Scientist: The target is an HPr domain-containing protein from Eubacteriales: MSKKELVVGTSLVERPIAMLVQTAGRYASELHLQMDNKNINLKSIMGVISIGNLVGHDVVISADGPDEEEALEAIVEFLS

The starting antibody Fv, numbered sequentially along each chain, is: VH: QVQLQQSGPELVKPGASVKMSCKASGYTFTDYFLGWVKQRTGQGLEWIGEINPYNGRAYYNEKFKDKATLTADKSSNTAYMQLSSLTSEDSAVYFCARLTVTDTESIDYWGQGTTVTVSS VL: DIELTQSPASLSASVGETVTITCRASGNISNYLAWYQQKQGKSPQLLVYKASNLADGVPSRFSGSGSGTQYSLKINSLQPEDFGSYYCQHSSQGPPLTFGGGTKLEIK

Co-folded model of the target and the binder:
């Protein structure tokens, strides 16, 4: 399992939130976003939509699986 | 209106490479994955792969990972596919395709296709 | 990977008839299925997404249905412009995007 803490950047405002889910779906690893007391499966469109505004929040991204390093990098880049 | 304008037909020799283009207009190029589909004459559709034009990350069907290379130039709103080590099996029409920005990854717009003919 | 099996591979029908084309998935795709129409010499066009939703501008005589591993495209009251090839496509998250083998619809 690999993890990365980051502050969600303003580049997310410029892209559809569903594209985050599509990006996560390209990887075999489990992918989660933790914000406050929520832990969201990044492969679930309903989960991601339910969070609300992500921009400017501290989050922890976790990836667990055979491609976890590449998956983590892709999600962190999307959110930066 | 959304348009994907592909480059013209290519006549090439076996063993060569070819690079084709897909110029997008009428939408924000970096907001949609852009995919590529192969269709041999009288045959069905095959998915080659897709690219995220924002960051240049490409994702390939295993069958095509050693054949195709996908790139994108977000300053010109243009995606490219290069096919290497061409054989007669590569003779086909190649479409670029815009994936929807939903969890259902359907294709809502297609280019007109680029015909590649590989002949001795 | 999910394999899609379309049937029939070809069929002929008269204007005004109703036809049904089926698509069977090798595993549950939870309605993440699309249908495309391709007329001779043209690019494919989206007809149906997420199993049953008509794309913009698609006539209501087209309908999609199904769930799990079994899906169908139905065309009521065939028109001359409906001839061509039809493809299903799996679009669920995770597994690679794949197409069915196609169904060629010829008008008698």
């Amino acid at each position: 399992m690999s993890k990365k803490e980051l502050v969600v950047g303003t580049s997310l405002v410029e892209r559809p939130i569903a594209m985050l889910v599509q990006t996560a779906g390209r990887y075999a690893s489990e992918l989660h976003l933790q914000m406050d007391n929520k832990n969201i499966n990044l492969k679930s469109i309903m989960g991601v939509i339910s969070i609300g505004n992500l921009v400017g929040h501290d989050v922890v991204i976790s990836a667990d699986g055979p491609d976890e390093e590449e998956a983590l990098e892709a999600i962190v880049e999307f959110l930066s | 209106q959304v348009q994907l304008q592909q480059s013209g037909p290519e006549l090439v020799k076996p063993g060569a490479s070819v690079k084709m283009s897909c110029k997008a207009s009428g939408y924000t190029f970096t907001d949609y994955f852009l995919g590529w589909v192969k269709q041999r004459t009288g045959q069905g559709l095959e998915w080659i792969g897709e690219i995220n034009p924002y960051n240049g990350r490409a994702y390939y069907n295993e069958k095509f990972k050693d054949k195709a290379t996908l790139t994108a130039d977000k300053s010109s709103n243009t995606a490219y596919m290069q096919l290497s080590s061409l054989t007669s099996e590569d003779s086909a029409v190649y479409f670029c395709a815009r994936l929807t920005v939903t969890d259902t990854e359907s294709i809502d717009y297609w280019g007109q296709g680029t015909t590649v003919t590989v002949s001795s | 990977d999910i394999e899609l099996t379309q049937s029939p591979a070809s069929l002929s029908a008269s204007v005004g008839e109703t036809v049904t084309i089926t698509c069977r998935a090798s595993g549950n795709i939870s309605n993440y299925l699309a249908w495309y129409q391709q007329k001779q010499g043209k690019s494919p066009q989206l007809l149906v997404y997420k199993a049953s939703n008509l794309a913009d501008g698609v006539p209501s005589r087209f309908s999609g249905s199904g769930s799990g591993t079994q899906y169908s495209l139905k065309i009521n009251s065939l028109q001359p412009e409906d001839f061509g090839s039809y493809y299903c496509q799996h679009s669920s998250q995770g597994p690679p995007l794949t197409f069915g083998g196609g169904t060629k619809l010829e008008i008698k």

Colleague: All structures and outcomes here are computed predictions, not assay measurements.

Scientist: On the heavy chain, H:Tyr59 in CDR-H2 rests against target Arg26 and Tyr27 and hydrogen-bonds to Tyr27. I'm curious whether H:Tyr59→Phe is predicted to hold the target more firmly than the starting design.

Colleague: No, about as firmly, so the starting design remains the current lead. Phe loses the hydrogen bond but still lies against both residues, suggesting that the hydroxyl is dispensable.

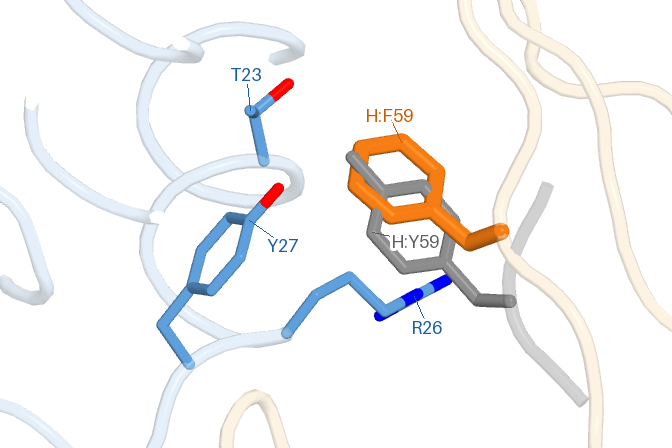
H:Tyr59→Phe, with the old side chain gray, the new one orange, and target Thr23, Arg26 and Tyr27 blue. Here and below, any dashes link polar atoms that lie close in one sampled model; the text follows the consensus of the predictions, so the two can differ.

Scientist: True or false: H:Tyr59→Ile, replacing that same ring beside target Arg26 and Tyr27, strengthens binding.

Colleague: False; predicted binding gets far weaker, and the complex has no reliable pose. Since Phe is tolerated, this spot probably needs a flat aromatic face, which branched Ile cannot supply.

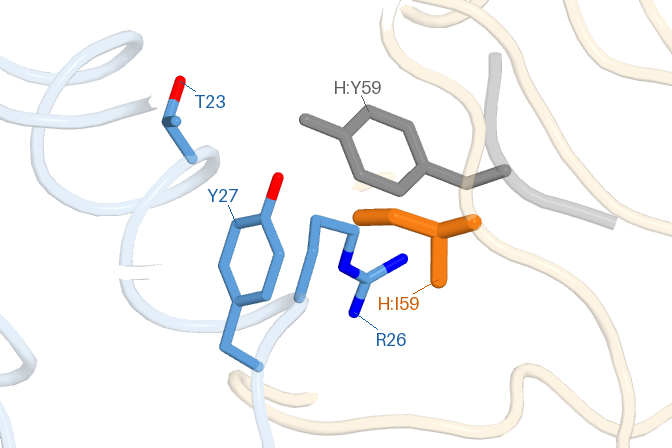
H:Tyr59→Ile beside target Thr23, Arg26 and Tyr27.

Scientist: Consider H:Thr100→Leu in CDR-H3, where Thr makes a backbone hydrogen bond to target Gln22. Does it raise, lower or preserve binding?

Colleague: It roughly preserves predicted binding and is not kept. Leu retains that bond, although the one from H:Thr102 to target Gln22 disappears. Position 100 seems to contribute mainly through its backbone.

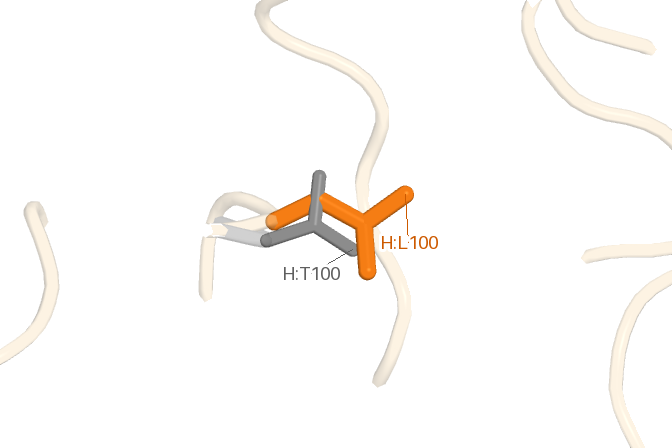
H:Thr100→Leu, with no target residue near enough to draw.

Scientist: H:Asp31 in CDR-H1 leans on target Pro16. Sort H:Asp31→Glu into one of three bins: stronger binder, weaker binder or no change.

Colleague: No real change is predicted, so Asp stays. Glu also meets Pro16, and extra length with the same charge apparently adds nothing.

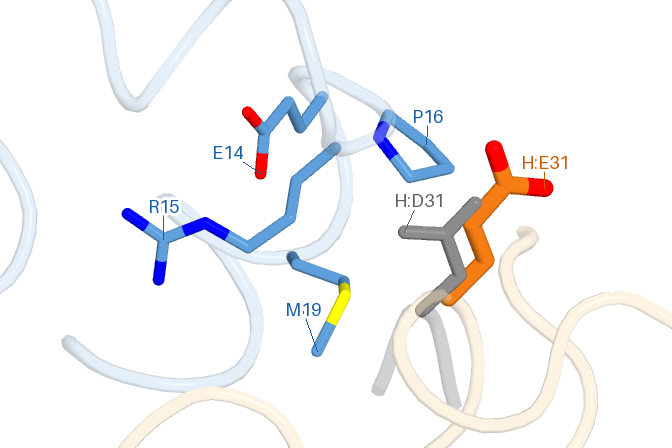
H:Asp31→Glu with target Glu14, Arg15, Pro16 and Met19.

Scientist: H:Leu99 in CDR-H3 only grazes target Arg26. Does H:Leu99→Met leave the target bound more firmly than the current lead does?

Colleague: No, less firmly in the prediction, with a placement too uncertain to assign contacts. Leu may help shape the loop in a way that flexible, unbranched Met does not.

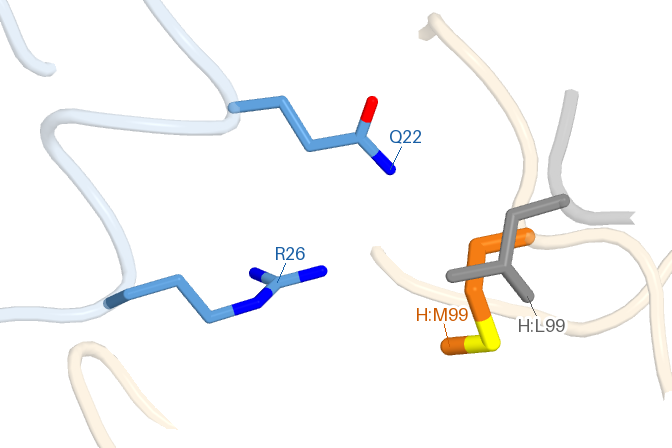
H:Leu99→Met near target Gln22 and Arg26.

Scientist: H:Glu105 in CDR-H3 sits against target Gln22 and forms a salt bridge with target Arg26. True or false: H:Glu105→Gln strengthens binding.

Colleague: False; modelled binding is essentially unchanged, and Glu stays. Gln gives up the Gln22 packing and hydrogen-bonds to Arg26 in place of the salt bridge. A neutral polar partner appears sufficient here.

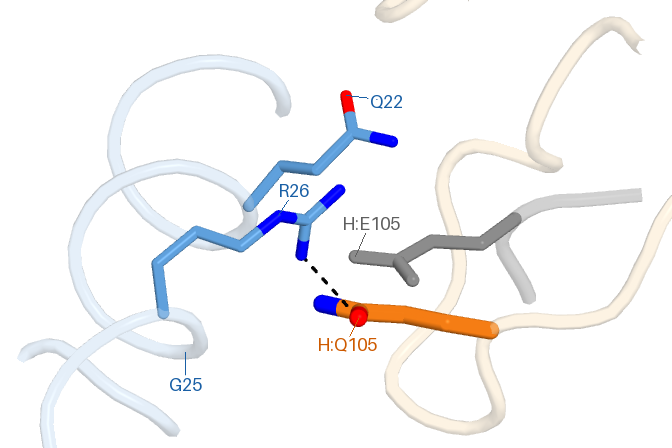
H:Glu105→Gln with target Gln22, Gly25 and Arg26.

Scientist: Consider H:Phe33→Trp in CDR-H1, where Phe presses against target Met19 and Arg26. Does it raise, lower or preserve binding?

Colleague: It lowers predicted binding sharply, and no dependable arrangement of the complex emerges. The larger indole may not fit the space against the target's helix.

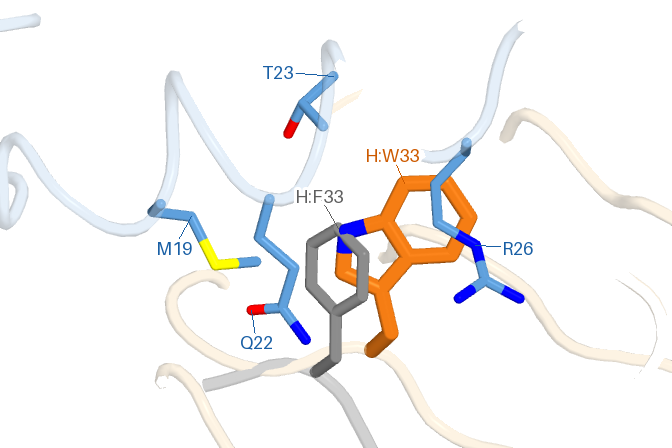
H:Phe33→Trp with target Met19, Gln22, Thr23 and Arg26.

Scientist: H:Glu50 in CDR-H2 lies against target Arg26 and pairs with its charge. Where does H:Glu50→Tyr belong: stronger, weaker or no change?

Colleague: A far weaker binder, as computed, with no trustworthy pose. Tyr removes a negative partner for Arg26 and adds bulk, and either could be responsible.

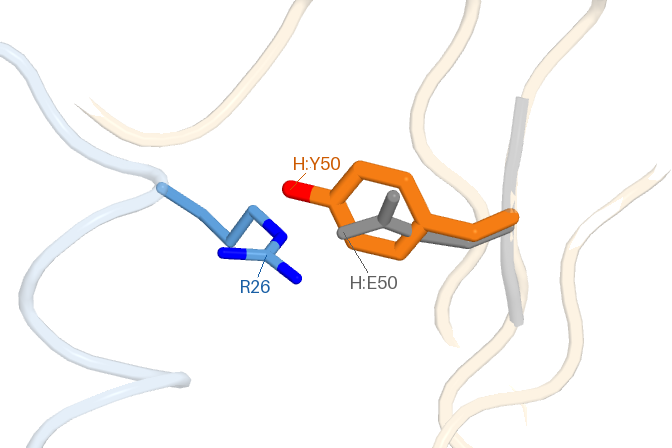
H:Glu50→Tyr laid onto the earlier design's pose, beside target Arg26.

Scientist: Back at the backbone bond to target Gln22, I wonder whether H:Thr100→Pro gives a firmer hold than the current lead.

Colleague: No, the predicted hold is looser, and the binding geometry is unresolved. Unlike Thr and Leu, Pro lacks an amide hydrogen and restricts the backbone, so it may distort this part of CDR-H3.

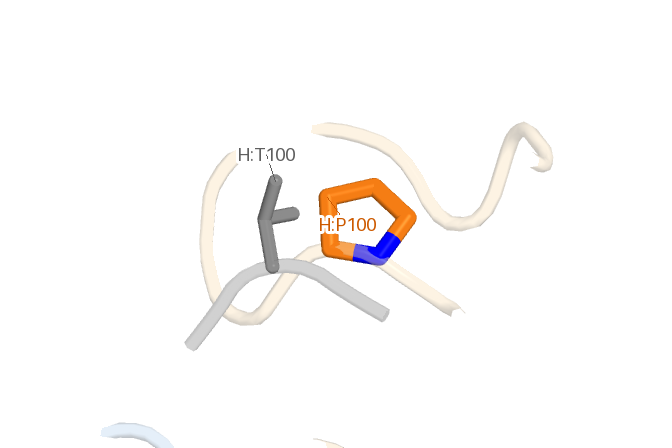
H:Thr100→Pro, with no target residue within drawing range.

Scientist: On the light chain, L:Gln93 in CDR-L3 just brushes target Val21 and Lys43. True or false: L:Gln93→Phe strengthens binding.

Colleague: True, predicted binding improves, and this mutant becomes the current lead. Phe settles against target Val21 and Gln22, while H:Thr102 loses its backbone bond to Gln22 and H:Asp103 its packing against target Ile45. Covering a partly hydrophobic patch with a ring probably outweighs those losses.

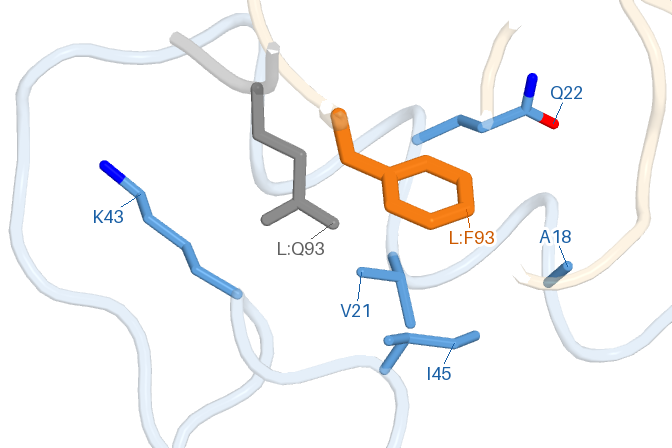
L:Gln93→Phe among target Ala18, Val21, Gln22, Lys43 and Ile45.

Scientist: Consider L:Pro95→Trp, at a CDR-L3 position with no consistent target contact. Does binding rise, fall or hold?

Colleague: It falls steeply in the prediction. Trp only skims target Gly25, so the contacts don't explain the drop. Perhaps Pro maintains the loop's shape.

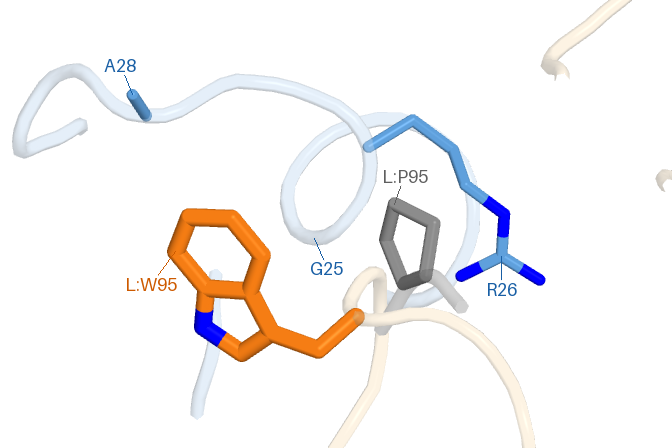
L:Pro95→Trp near target Gly25, Arg26 and Ala28.

Scientist: In the current lead, H:Phe33 contacts target Met19, Gln22 and Arg26. Classify H:Phe33→Leu as stronger, weaker or unchanged.

Colleague: Much weaker by prediction, and the antibody cannot be placed with confidence. With both smaller Leu and larger Trp disfavored, the site seems to require Phe's particular size and flatness.

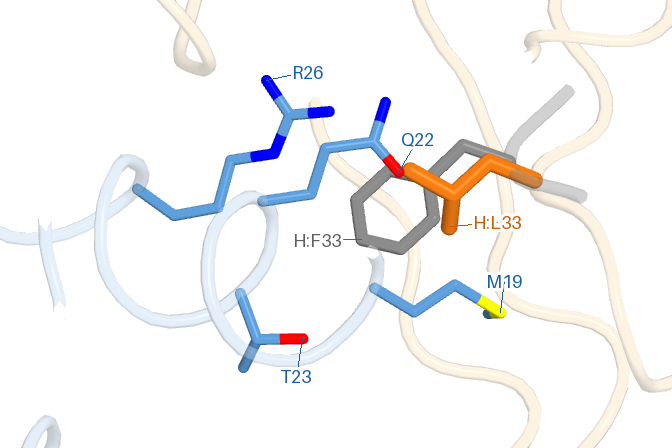
H:Phe33→Leu with target Met19, Gln22, Thr23 and Arg26.

Scientist: H:Leu99 now lightly touches target Gln22 and Arg26. I'm curious whether H:Leu99→Thr holds the target more firmly.

Colleague: No, less firmly as modelled, even though Thr gains a hydrogen bond to Gln22. Taken with Met, this suggests that Leu's hydrophobic shape supports the loop and is worth more than an added polar contact.

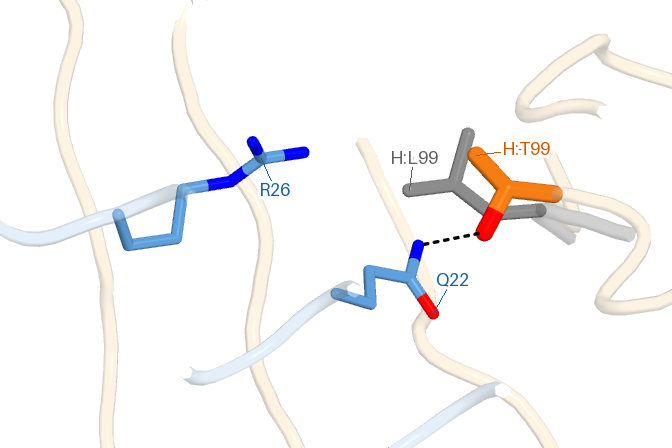
H:Leu99→Thr near target Gln22 and Arg26.

Scientist: True or false: with L:Phe93 present, H:Phe33→Trp strengthens binding where Phe meets target Met19, Gln22 and Arg26.

Colleague: False; computed binding is again far weaker, with no settled pose. The light-chain edit apparently makes no extra room for a larger ring here.

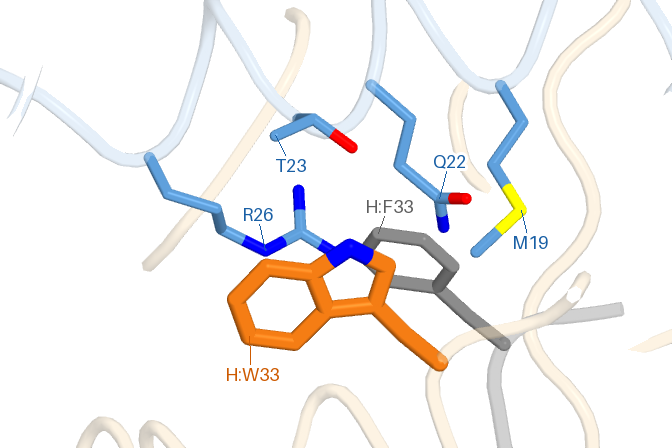
H:Phe33→Trp beside target Met19, Gln22, Thr23 and Arg26.

Scientist: Consider L:Phe93→Asp, replacing the ring against target Val21 and Gln22. Does it raise, lower or preserve binding?

Colleague: It greatly lowers predicted binding and leaves the pose uncertain, so Phe stays. Asp cannot cover the patch as Phe does, and its charge is probably costlier to bury than the original neutral Gln.

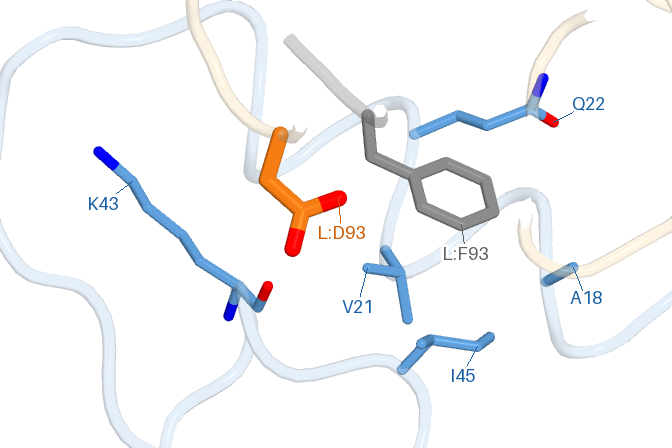
L:Phe93→Asp laid onto the earlier design's pose, with target Ala18, Val21, Gln22, Lys43 and Ile45.

Scientist: H:Asp31 still rests on target Pro16. Which bin takes H:Asp31→Asn: stronger, weaker or no change?

Colleague: Stronger binder, the prediction says, and the edit joins L:Phe93 in the current lead. Asn touches Pro16 just as Asp does, so contacts alone don't explain it. Since Glu makes little difference, removing negative charge near target Glu14 may be what helps.

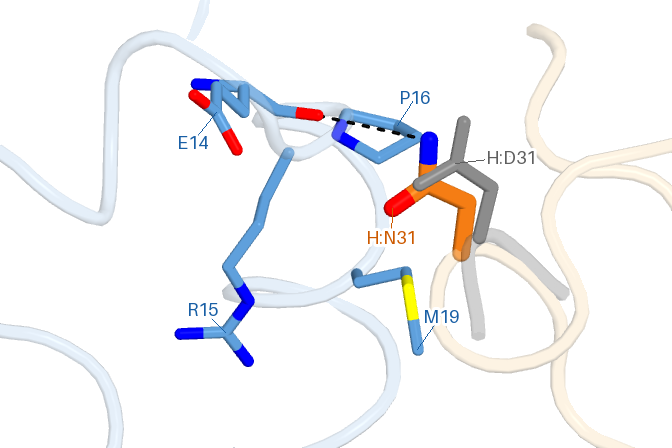
H:Asp31→Asn with target Glu14, Arg15, Pro16 and Met19.

Scientist: H:Asn52 in CDR-H2 makes only glancing contact with target Met19 and Thr23. Does H:Asn52→Asp bind the target more firmly than the current lead?

Colleague: Yes, more firmly as predicted, and this mutant becomes the current lead. Asp forms a salt bridge with target Arg15, and H:Tyr54 gains a hydrogen bond to target Glu14. The likely benefit is a complementary charge with almost no change in size.

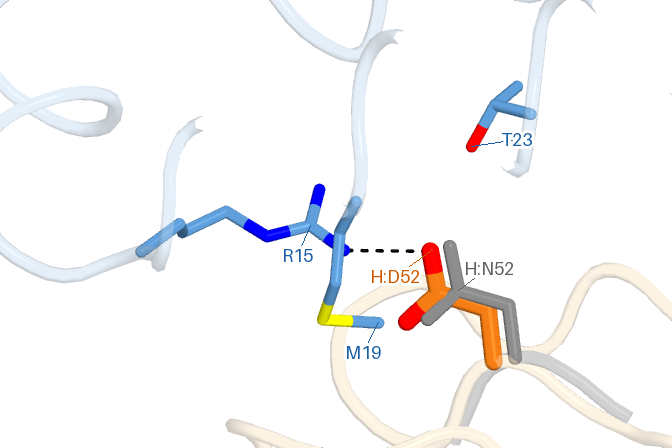
H:Asn52→Asp with target Arg15, Met19 and Thr23.

Scientist: Which design is best overall?

Colleague: The one carrying H:Asp31→Asn/H:Asn52→Asp/L:Gln93→Phe. It has a confidently modelled interface and is predicted to bind far better than the start. Its sequence is: VH: QVQLQQSGPELVKPGASVKMSCKASGYTFTNYFLGWVKQRTGQGLEWIGEIDPYNGRAYYNEKFKDKATLTADKSSNTAYMQLSSLTSEDSAVYFCARLTVTDTESIDYWGQGTTVTVSS VL: DIELTQSPASLSASVGETVTITCRASGNISNYLAWYQQKQGKSPQLLVYKASNLADGVPSRFSGSGSGTQYSLKINSLQPEDFGSYYCQHSSFGPPLTFGGGTKLEIK

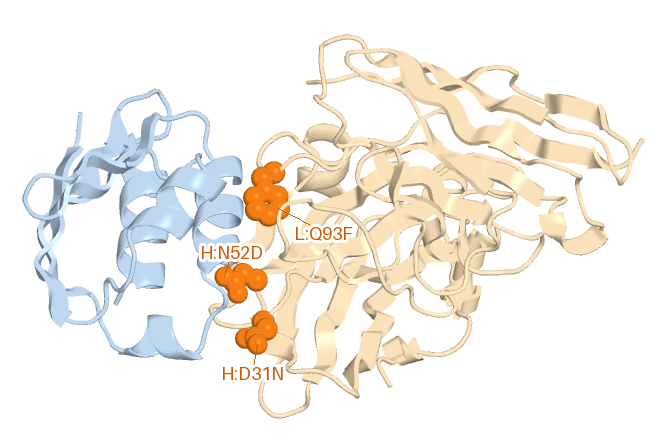
The whole final complex, with the target pale blue, the binder pale orange and side chains that differ from the start as orange spheres.

Scientist: What does this target want from a binder?

Colleague: The predictions favor aromatic rings along the target's surface from Ala18 to Tyr27. In the final design, H:Phe33 covers target Met19 and Gln22, and neither Leu nor Trp can stand in for it. H:Tyr59 lies against target Arg26 and Tyr27, where Phe also serves but Ile does not. L:Phe93 covers target Ala18, Val21, Gln22 and Ile45, and is preferred to Gln and especially to Asp.

They also favor acids facing the target's arginines: H:Glu50 at Arg26 and H:Asp52 at Arg15. Charge preferences are local, however. H:Glu105 can be neutral Gln at little predicted cost, and beside target Pro16, neutral H:Asn31 is preferred to an acid.

Finally, they favor keeping H:Leu99 and L:Pro95, which may shape their loops despite little target contact, and avoiding Pro in place of H:Thr100, whose backbone bonds to target Gln22.